# Reshaping a minibinder for a Paenibacillus DUF5348 protein

The target is a DUF5348 domain-containing protein from Paenibacillus.

Target sequence: MKVMNEFYYLRELSRDEINSMFDKLTEIWDISNHYWFPLYDTNVNSVIAFDSVAFESHFGFVKLREILNDINEIIEIRESRYKGYIVKLESFEPSYESIGEGYWFDENMNWIIYCSHEGSTTFGGEWLINSIKNDWNDWEKHIFYVTQ

Starting binder: MTLEEQIKELQKKYGEKDLKEFAKELRKFRREYWRNYADEISDDDVFLFDFILDTLGDKIRSGKKPLSFEELLEIAKEAKQ

Here is the predicted structure of the unmutated complex.
């Protein structure tokens, strides 16, 4: 039963790789200079945040994996313990419950997924966002908003 | 200077005015802390960062006023016990 975790995590990233990934995430996706879900309030175009519970229960991880079906390997970076991995699309479930605050993205950083301490799941990348919107009838009702 | 003292300085600088700014700066600080000092990551340090950030997240969502650092630390100590 526990064996699937072994097949899901393909490789642990080195410390130098994690440092490099955080530098690139800051440059490309502006993850450092904005409020606590760094993609929400950014100058980077093509980002959107949803309520995590709504995304996970209404849209679901199965549909997410279907959108990503051409992607073999996903990079996972964890903020809480400063760890990173290469993971398989099979059984991919980007959630705060699984890793805490963290990021998932492709090797070329064309898209990104971020889970916050605040219960938001943020998506970056026009193709990924449009794919989600196209398969999620009422996505507008589930946009994550922060009270002033 | 201890981690707690460093977080207290951040709270004084940013957190008394704006919980969002404090949370943002604390996340940046944690990332740099791990980058510079995390040859052996302390479970106590992980707990402290995660608890404070989770508490700030709850307060920010609710629109409640900032807590003092002493209040945050006491809540963290009680949660750890």
């Amino acid at each position: 039963m526990k064996v699937m975790n072994e097949f899901y995590y393909l490789r642990e990233l080195s410390r130098d790789e994690i440092n490099s990934m955080f530098d690139k995430l800051t440059e490309i996706w502006d993850i450092s200079n904005h409020y606590w879900f760094p993609l929400y309030d950014t100058n980077v175009n093509s980002v959107i945040a949803f309520d995590s519970v709504a995304f996970e229960s209404h849209f679901g991880f199965v549909k997410l994996r279907e959108i990503l079906n051409d992607i073999n390997e996903i990079i996972e970076i964890r903020e809480s313990r400063y760890k990173g991995y290469i993971v398989k699309l099979e059984s991919f479930e980007p959630s705060y419950e699984s890793i805490g605050e963290g990021y998932w993205f492709d090797e070329n950083m064309n898209w990104i997924i971020y889970c916050s301490h605040e219960g938001s799941t943020t998506f970056g990348g026009e193709w990924l966002i449009n794919s989600i919107k196209n398969d999620w009838n009422d996505w507008e009702k589930h946009i994550f908003y922060v009270t002033q | 200077m201890t981690l707690e003292e460093q977080i207290k300085e951040l709270q004084k600088k940013y957190g008394e005015k704006d919980l969002k700014e404090f949370a943002k700066e604390l996340r940046k600080f944690r990332r740099e802390y791990w980058r510079n000092y995390a040859d052996e990551i302390s479970d106590d340090d992980v707990f402290l960062f995660d608890f404070i950030l989770d508490t700030l997240g709850d307060k920010i969502r609710s629109g409640k006023k900032p807590l003092s650092f002493e209040e945050l630390l006491e809540i963290a100590k009680e949660a750890k016990q």

Every structure and binding outcome here is computed rather than measured.

## The target-facing side of helix 2

True or false: with K20P, the binder is predicted to bind less well than the starting design. False; it is expected to bind about as well. The binder's Lys20, in helix 2, rests against the target's Tyr35 and hydrogen-bonds to the backbone of Thr147. Proline keeps only the Tyr35 contact, which suggests that the hydrogen bond contributes little. The starting design remains the best design so far.

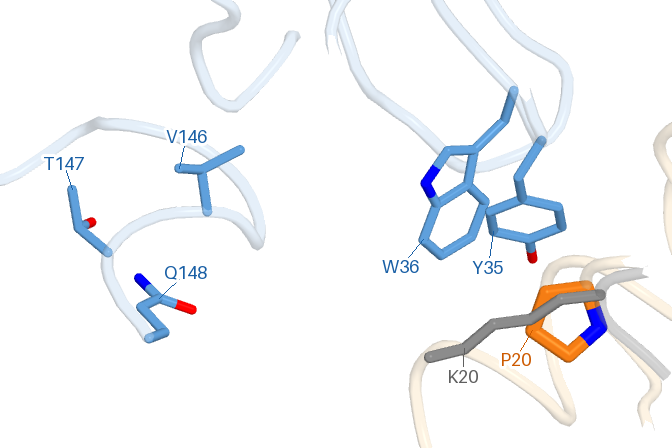
K20P beside the target's Tyr35, Val146 and Thr147, with the old side chain gray, the new one orange and target residues blue. Each close-up shows one of several predicted models, with close polar atoms joined by dashes; the text follows the consensus of the predictions, so the two can differ.

Before K20V+R30L+R35S goes on the order sheet, does it hurt predicted binding? Yes, severely, and no reliable bound structure emerges. Besides changing Lys20, it removes helix 2 arginines that pair with target acids: Arg30 with Glu101, and Arg35 with Asp23. Neither leucine nor serine can form a salt bridge, a plausible cause, though the blame cannot be divided among the mutations. All are dropped.

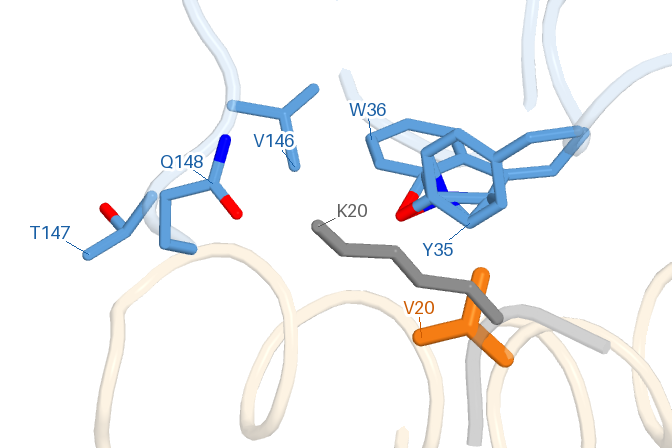
K20V, laid onto the earlier design's pose, near the target's Tyr35, Val146 and Thr147.

What does R31H+N36G+G57L do to the predicted strength of the complex? It weakens it, and the set is discarded. The binder's Arg31 lies against the target's Phe22 and Ile31, hydrogen-bonds to Ser32 and Tyr103, and pairs with Glu79. The shorter, mostly neutral histidine touches only Phe22 and Tyr82. Binder position 36 has no lasting contact either way, while Leu57 in helix 3 reaches the target's Trp36. The lost polar network is the likeliest cause, although this step does not isolate it.

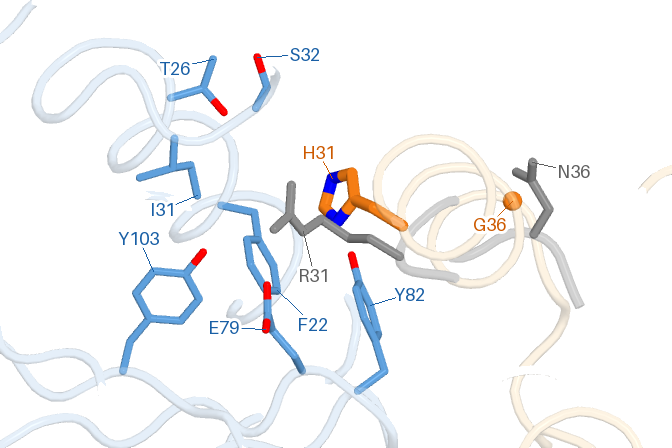
R31H and N36G, shown with the target's Phe22, Ser32, Glu79, Tyr82 and Tyr103.

## Around the target's acidic residues and His117

True or false: R27K+G57S leaves the binder with lower predicted affinity than the best design so far. False; it is about level. In helix 2, Lys27 preserves the arginine's salt bridge to the target's Glu101 and also reaches Glu118 and Tyr114. In helix 3, Ser57 settles against the target's His117 and Glu118 and hydrogen-bonds to the His117 backbone, where glycine only grazed Glu118. The added contacts bring no net benefit, and neither mutation is kept.

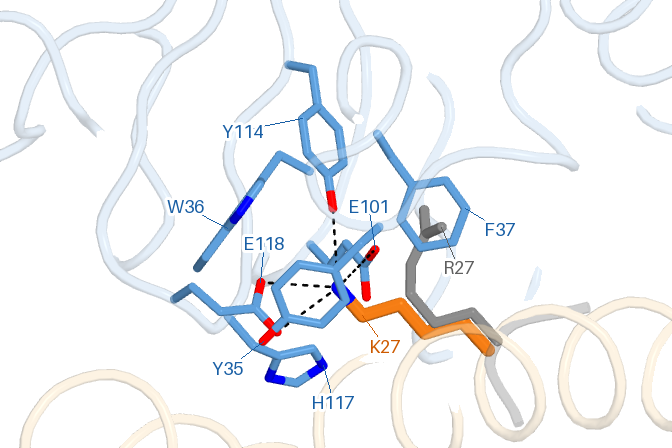
R27K with the target's Glu101, Tyr114, His117 and Glu118.

Would ordering G57A mean giving up predicted affinity? No, it actually helps, and this becomes the best design so far. Alanine's methyl group sits against the target's His117 and Glu118, filling space that glycine leaves open. Alanine also favors a helix more than glycine or serine does, so a snug fit and a steadier helix 3 may both contribute. The serine and leucine tried here came with other mutations, so they are imperfect comparisons.

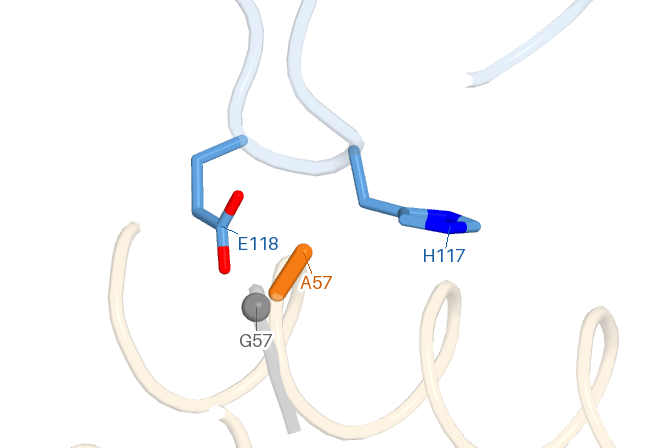
G57A next to the target's His117 and Glu118.

How does R31M affect the modelled strength of the complex? It weakens it greatly and is rejected. Methionine still touches the target's Phe22, but gives up the arginine's contact with Ile31, hydrogen bond to Ser32 and salt bridge to Glu79. The binder's Arg27 also loses its pairing with the target's Glu101. Since this mutation comes alone, it shows how much the model depends on Arg31. As with histidine, touching Phe22 appears insufficient without arginine's charged, hydrogen-bonding tip.

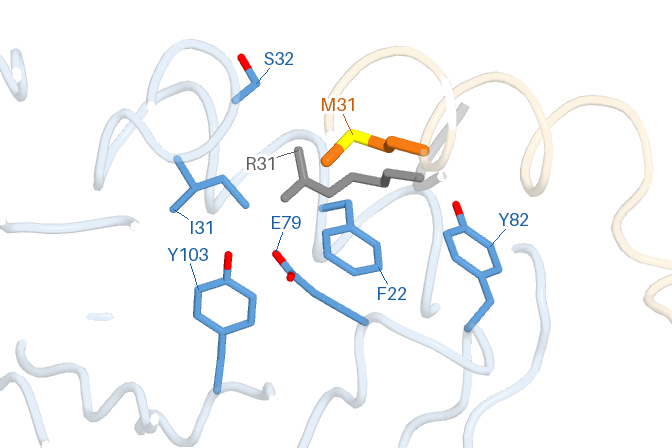
R31M among the target's Phe22, Ile31, Ser32 and Glu79.

True or false: R27N+R35Y+D50A lowers predicted binding. True, by a wide margin, and the model cannot place the binder with confidence. The binder's Arg27 and Arg35 had paired with the target's Glu101 and Asp23, and Asp50 in helix 3 had hydrogen-bonded to the target's Ser80. All the replacements are uncharged. Losing this polar complementarity probably matters, but no single mutation can be blamed, and none is retained.

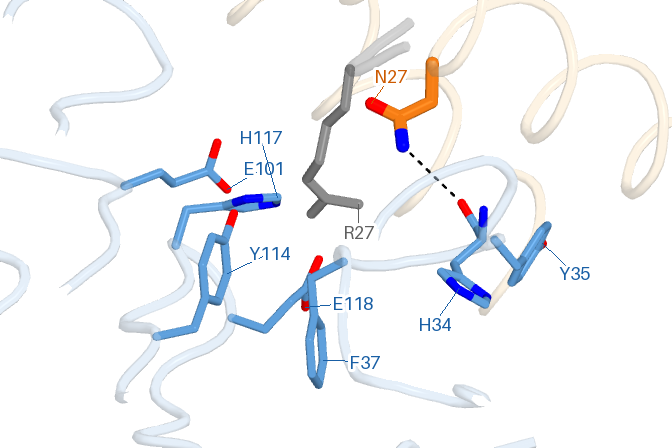
R27N near the target's Glu101, Tyr114 and Glu118.

If K24S+W34R+R61Y goes on the order sheet, is binding expected to suffer? Yes, badly; again there is no trustworthy pose, and the set is dropped. The binder's Lys24 had lain along the target's Asn33, His34 and Tyr35, and its Arg61 against the target's Glu118. Binder Trp34 had touched the target's Tyr82 and hydrogen-bonded to the backbone of Glu79 and Ser80. An arginine there might be repelled by the target's nearby Arg15 and Arg81, but that is only a guess when both ends of the interface change together.

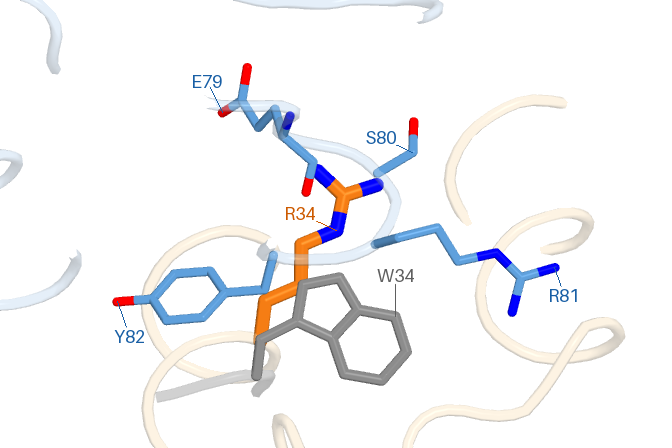
W34R beside the target's Glu79, Ser80, Arg81 and Tyr82.

## Helices 2 and 3 and the loop between them

What does K20I+Y37L+D50E do to predicted binding? It strengthens it, and all three mutations join Ala57 in the best design so far. Ile20 keeps the contact with the target's Tyr35 and adds Tyr40 and Val146, a hydrophobic patch that suits a branched, nonpolar side chain. Leu37, in the binder's loop, merely brushes the target's Arg15. Glu50, a carbon longer than aspartate, lies against the target's Ser80 and hydrogen-bonds to His117 instead. Positions 20 and 50 both offer plausible explanations, but the credit belongs to the set.

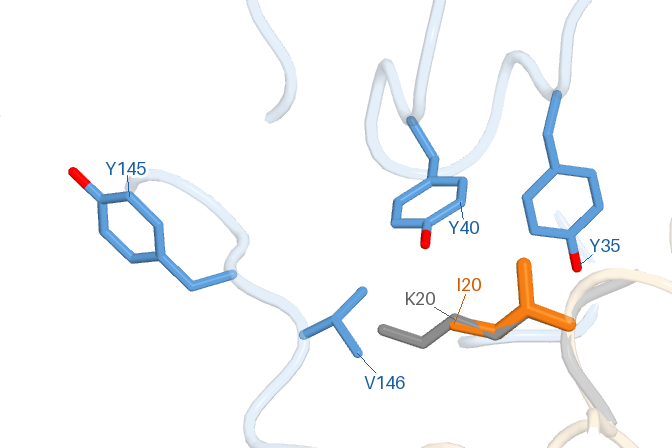
K20I with the target's Tyr35, Tyr40 and Val146.

True or false: with E50L+I60L, the binder is expected to hold the target less well than the best design so far. True, so both are set aside. Leu50 cannot make glutamate's hydrogen bond to the target's His117 and only skims that residue and Tyr96. Further along helix 3, Ile60 had rested on the target's Phe37, whereas leucine makes only glancing contacts there and nearby. Either loosening could account for the decline.

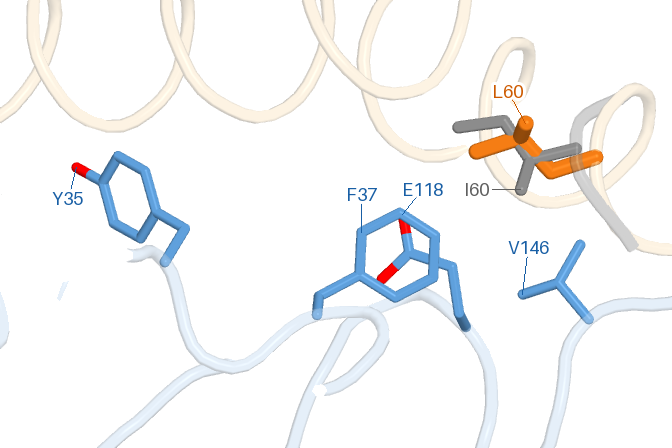
I60L near the target's Tyr35, Phe37, Glu118 and Val146.

Before R27K is ordered on its own, does it cost any predicted affinity? No, it is essentially neutral. Lysine gives up arginine's hydrogen bond to the target's Tyr35 but keeps the salt bridges to Glu101 and Glu118. Positive charge seems to matter more than which side chain supplies it. With nothing gained, Arg27 stays in the best design so far.

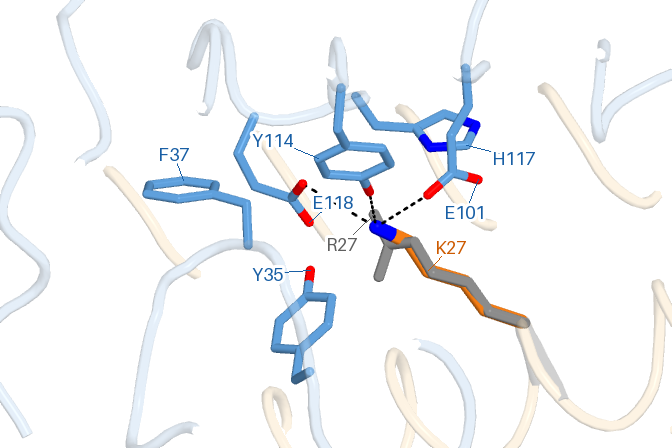
R27K among the target's Tyr35, Glu101 and Glu118.

What becomes of the complex's predicted strength with E50R? It falls, and Glu50 is retained. Arginine loses the contact with the target's Ser80 and the hydrogen bond to His117, making only faint contact with Tyr96 and His117. Together with the leucine result, this suggests that the site prefers an acidic hydrogen-bond acceptor to a nonpolar or positive side chain.

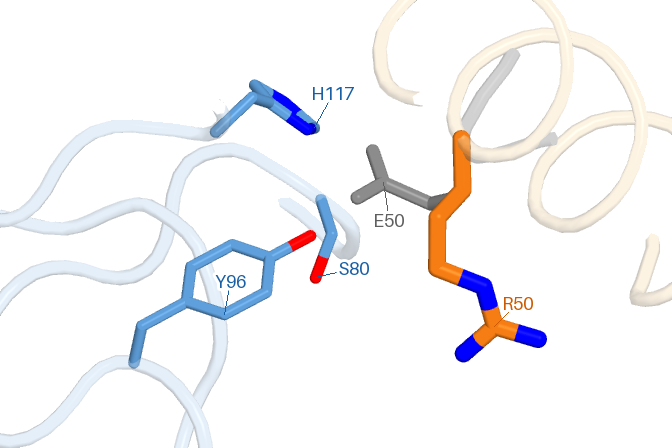
E50R beside the target's Ser80, Tyr96 and His117.

True or false: R27K+W34N reduces predicted affinity. False; it improves it, and the pair is carried into the best design so far. Lys27 maintains the salt bridges to the target's Glu101 and Glu118. Asn34, though much smaller than tryptophan, still touches the target's Tyr82 and hydrogen-bonds to the backbone of Glu79 and Ser80, while its own backbone still bonds to Arg15. The binder's Glu40 also gains a salt bridge to the target's Lys83.

Because R27K alone is neutral on this same background, the gain points to W34N, by itself or in concert with the lysine. A compact polar residue may let the adjoining binder loop settle more favorably.

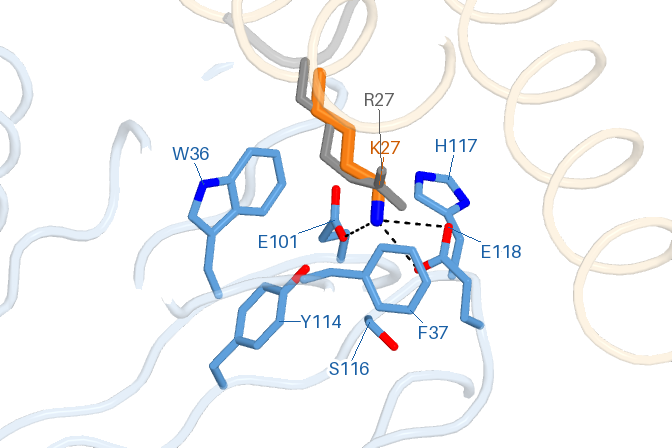
R27K with the target's Glu101, His117 and Glu118.

Would adding N34Q+I41R to the order hurt predicted binding? Yes, it suffers, and neither mutation is kept. The longer Gln34 holds the hydrogen bond to the backbone of the target's Glu79 but loses the one to Ser80. In the binder's loop, Ile41 had rested on the target's Arg81. Arginine adds hydrogen bonds to the backbone of Arg81 and Tyr82, but brings positive charge close to the target's Arg15 and Lys83. Repulsion, a poorer fit at position 34, or both may outweigh the new bonds.

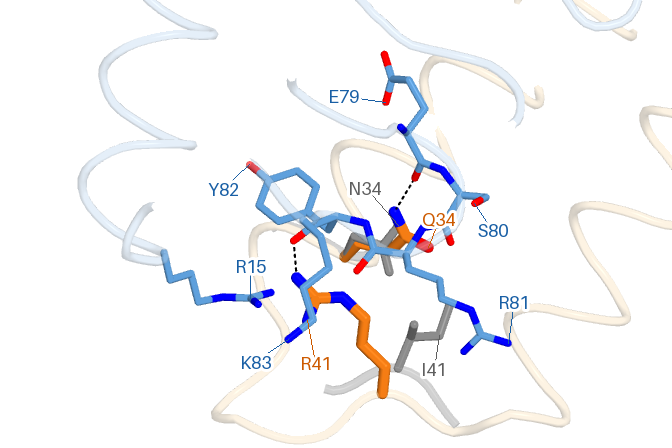
N34Q and I41R with the target's Arg15, Ser80, Arg81, Tyr82 and Lys83.

## Across the four helices

What does L19P+A76V+E78K do to the modelled strength of the complex? Nothing notable. Binder position 19 in helix 2 and positions 76 and 78 in helix 4 make no lasting target contact before or after, which probably explains the indifference. Proline can disrupt a helix, so this is no assurance about folding. The best design so far is unchanged.

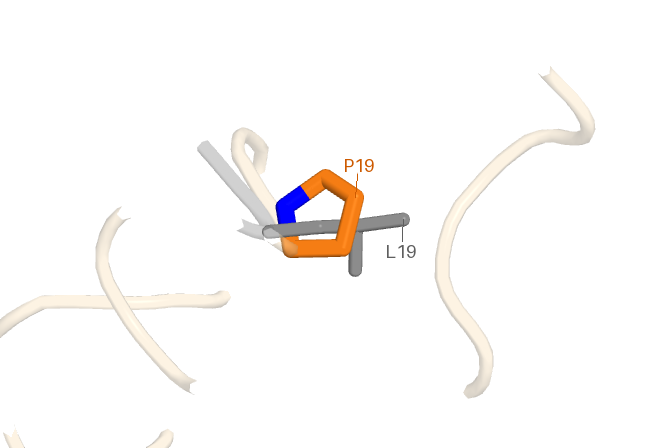
L19P, with no target residue close enough to be drawn.

True or false: F51G weakens predicted binding. False; it stays about the same. Although the binder's Phe51 is next to Glu50 in helix 3, neither it nor glycine engages the target consistently. Removing a large hydrophobic ring could still cost the binder stability. Phe51 stays.

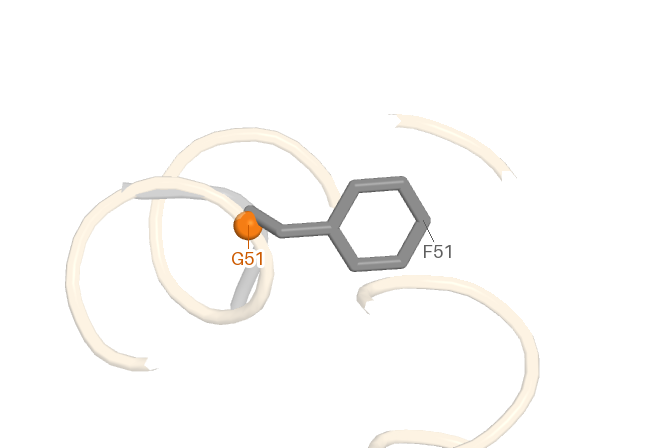
F51G, with no target residue near enough to show.

Is there a predicted binding penalty for ordering D44E? No, it makes little difference and is not adopted. Both acids sit early in helix 3 without a stable target partner. A hydrogen bond appears elsewhere, between the binder's Lys27 and the target's Tyr114, without a noticeable benefit.

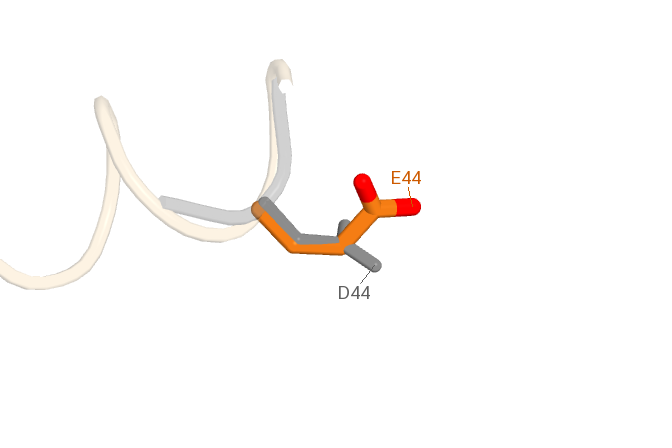
D44E, with no target residue within drawing range.

How does L10I change the predicted strength of the complex? Hardly at all. It exchanges similar hydrophobic side chains in the binder's helix 1, and neither forms a persistent contact with the target. Leu10 remains.

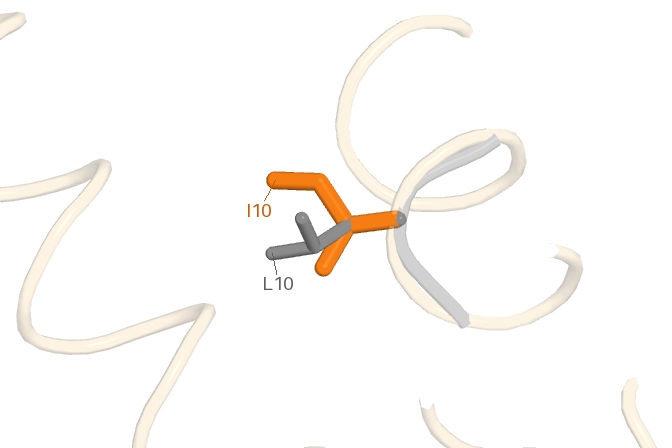
L10I, with no target residue close enough to appear.

True or false: with K27I+D54N, the binder is predicted to bind less well than the best design so far. True, and the pair is rejected. Ile27 touches the target's Tyr35 but cannot replace lysine's salt bridges to Glu101 and Glu118. In helix 3, Asn54 keeps aspartate's hydrogen bond to the target's Tyr96 and loses the one to His117. The binder's Ile60 also slips off the target's Phe37. Removing either charge could be responsible.

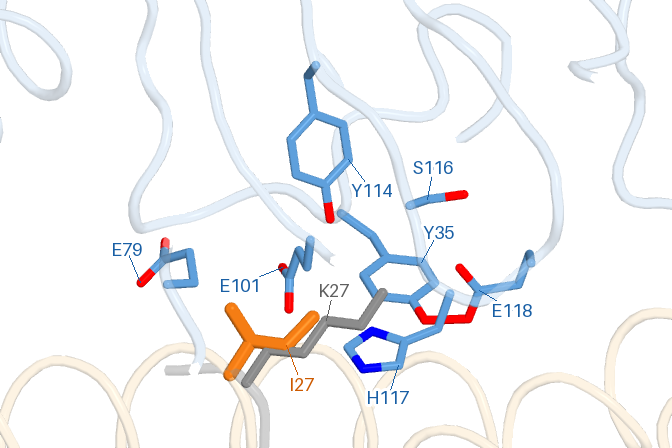
K27I near the target's Tyr35, Glu101 and Glu118.

## What this target wants from a binder

The best design overall carries K20I+R27K+W34N+Y37L+D50E+G57A. It is predicted to bind far better than the start, with a confidently modelled interface.

Final binder: MTLEEQIKELQKKYGEKDLIEFAKELKKFRREYNRNLADEISDDDVFLFEFILDTLADKIRSGKKPLSFEELLEIAKEAKQ

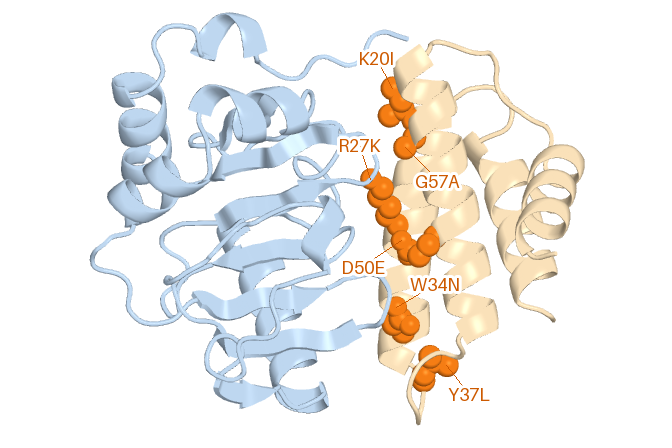
The whole final complex, with the target pale blue, the binder pale orange and side chains that differ from the start as orange spheres.

The predictions favor a positively charged face on helix 2. The clearest case is the binder's Arg31, which touches the target's Phe22 and Ile31, pairs with Glu79 and, in the final model, hydrogen-bonds to Tyr103. Position 27 takes lysine or arginine against the target's Glu101 and Glu118. Binder Lys24, Arg30 and Arg35 pair with the target's Asp41, Glu101 and Asp23, respectively, though they were only ever mutated in combinations.

Along helix 3, the predictions favor acids and a close fit around the target's His117: the binder's Glu50 and Asp54 supply hydrogen bonds, and Ala57 adds a small nonpolar contact. Isoleucines at binder positions 20 and 60 cover the target's Phe37, with Ile20 also reaching Pro38 and Val146. At binder position 34, a compact asparagine suits the backbone of the target's Glu79 and Ser80. Just beyond it, the binder's Glu40 and Asp43 complement the target's Lys83 and Arg81.

The predictions argue against stripping positive charge from helix 2, replacing the acid at position 50, or bringing new positive charge near the target's Arg15 and Lys83. The mutations tried away from the contact surface leave predicted binding essentially unchanged.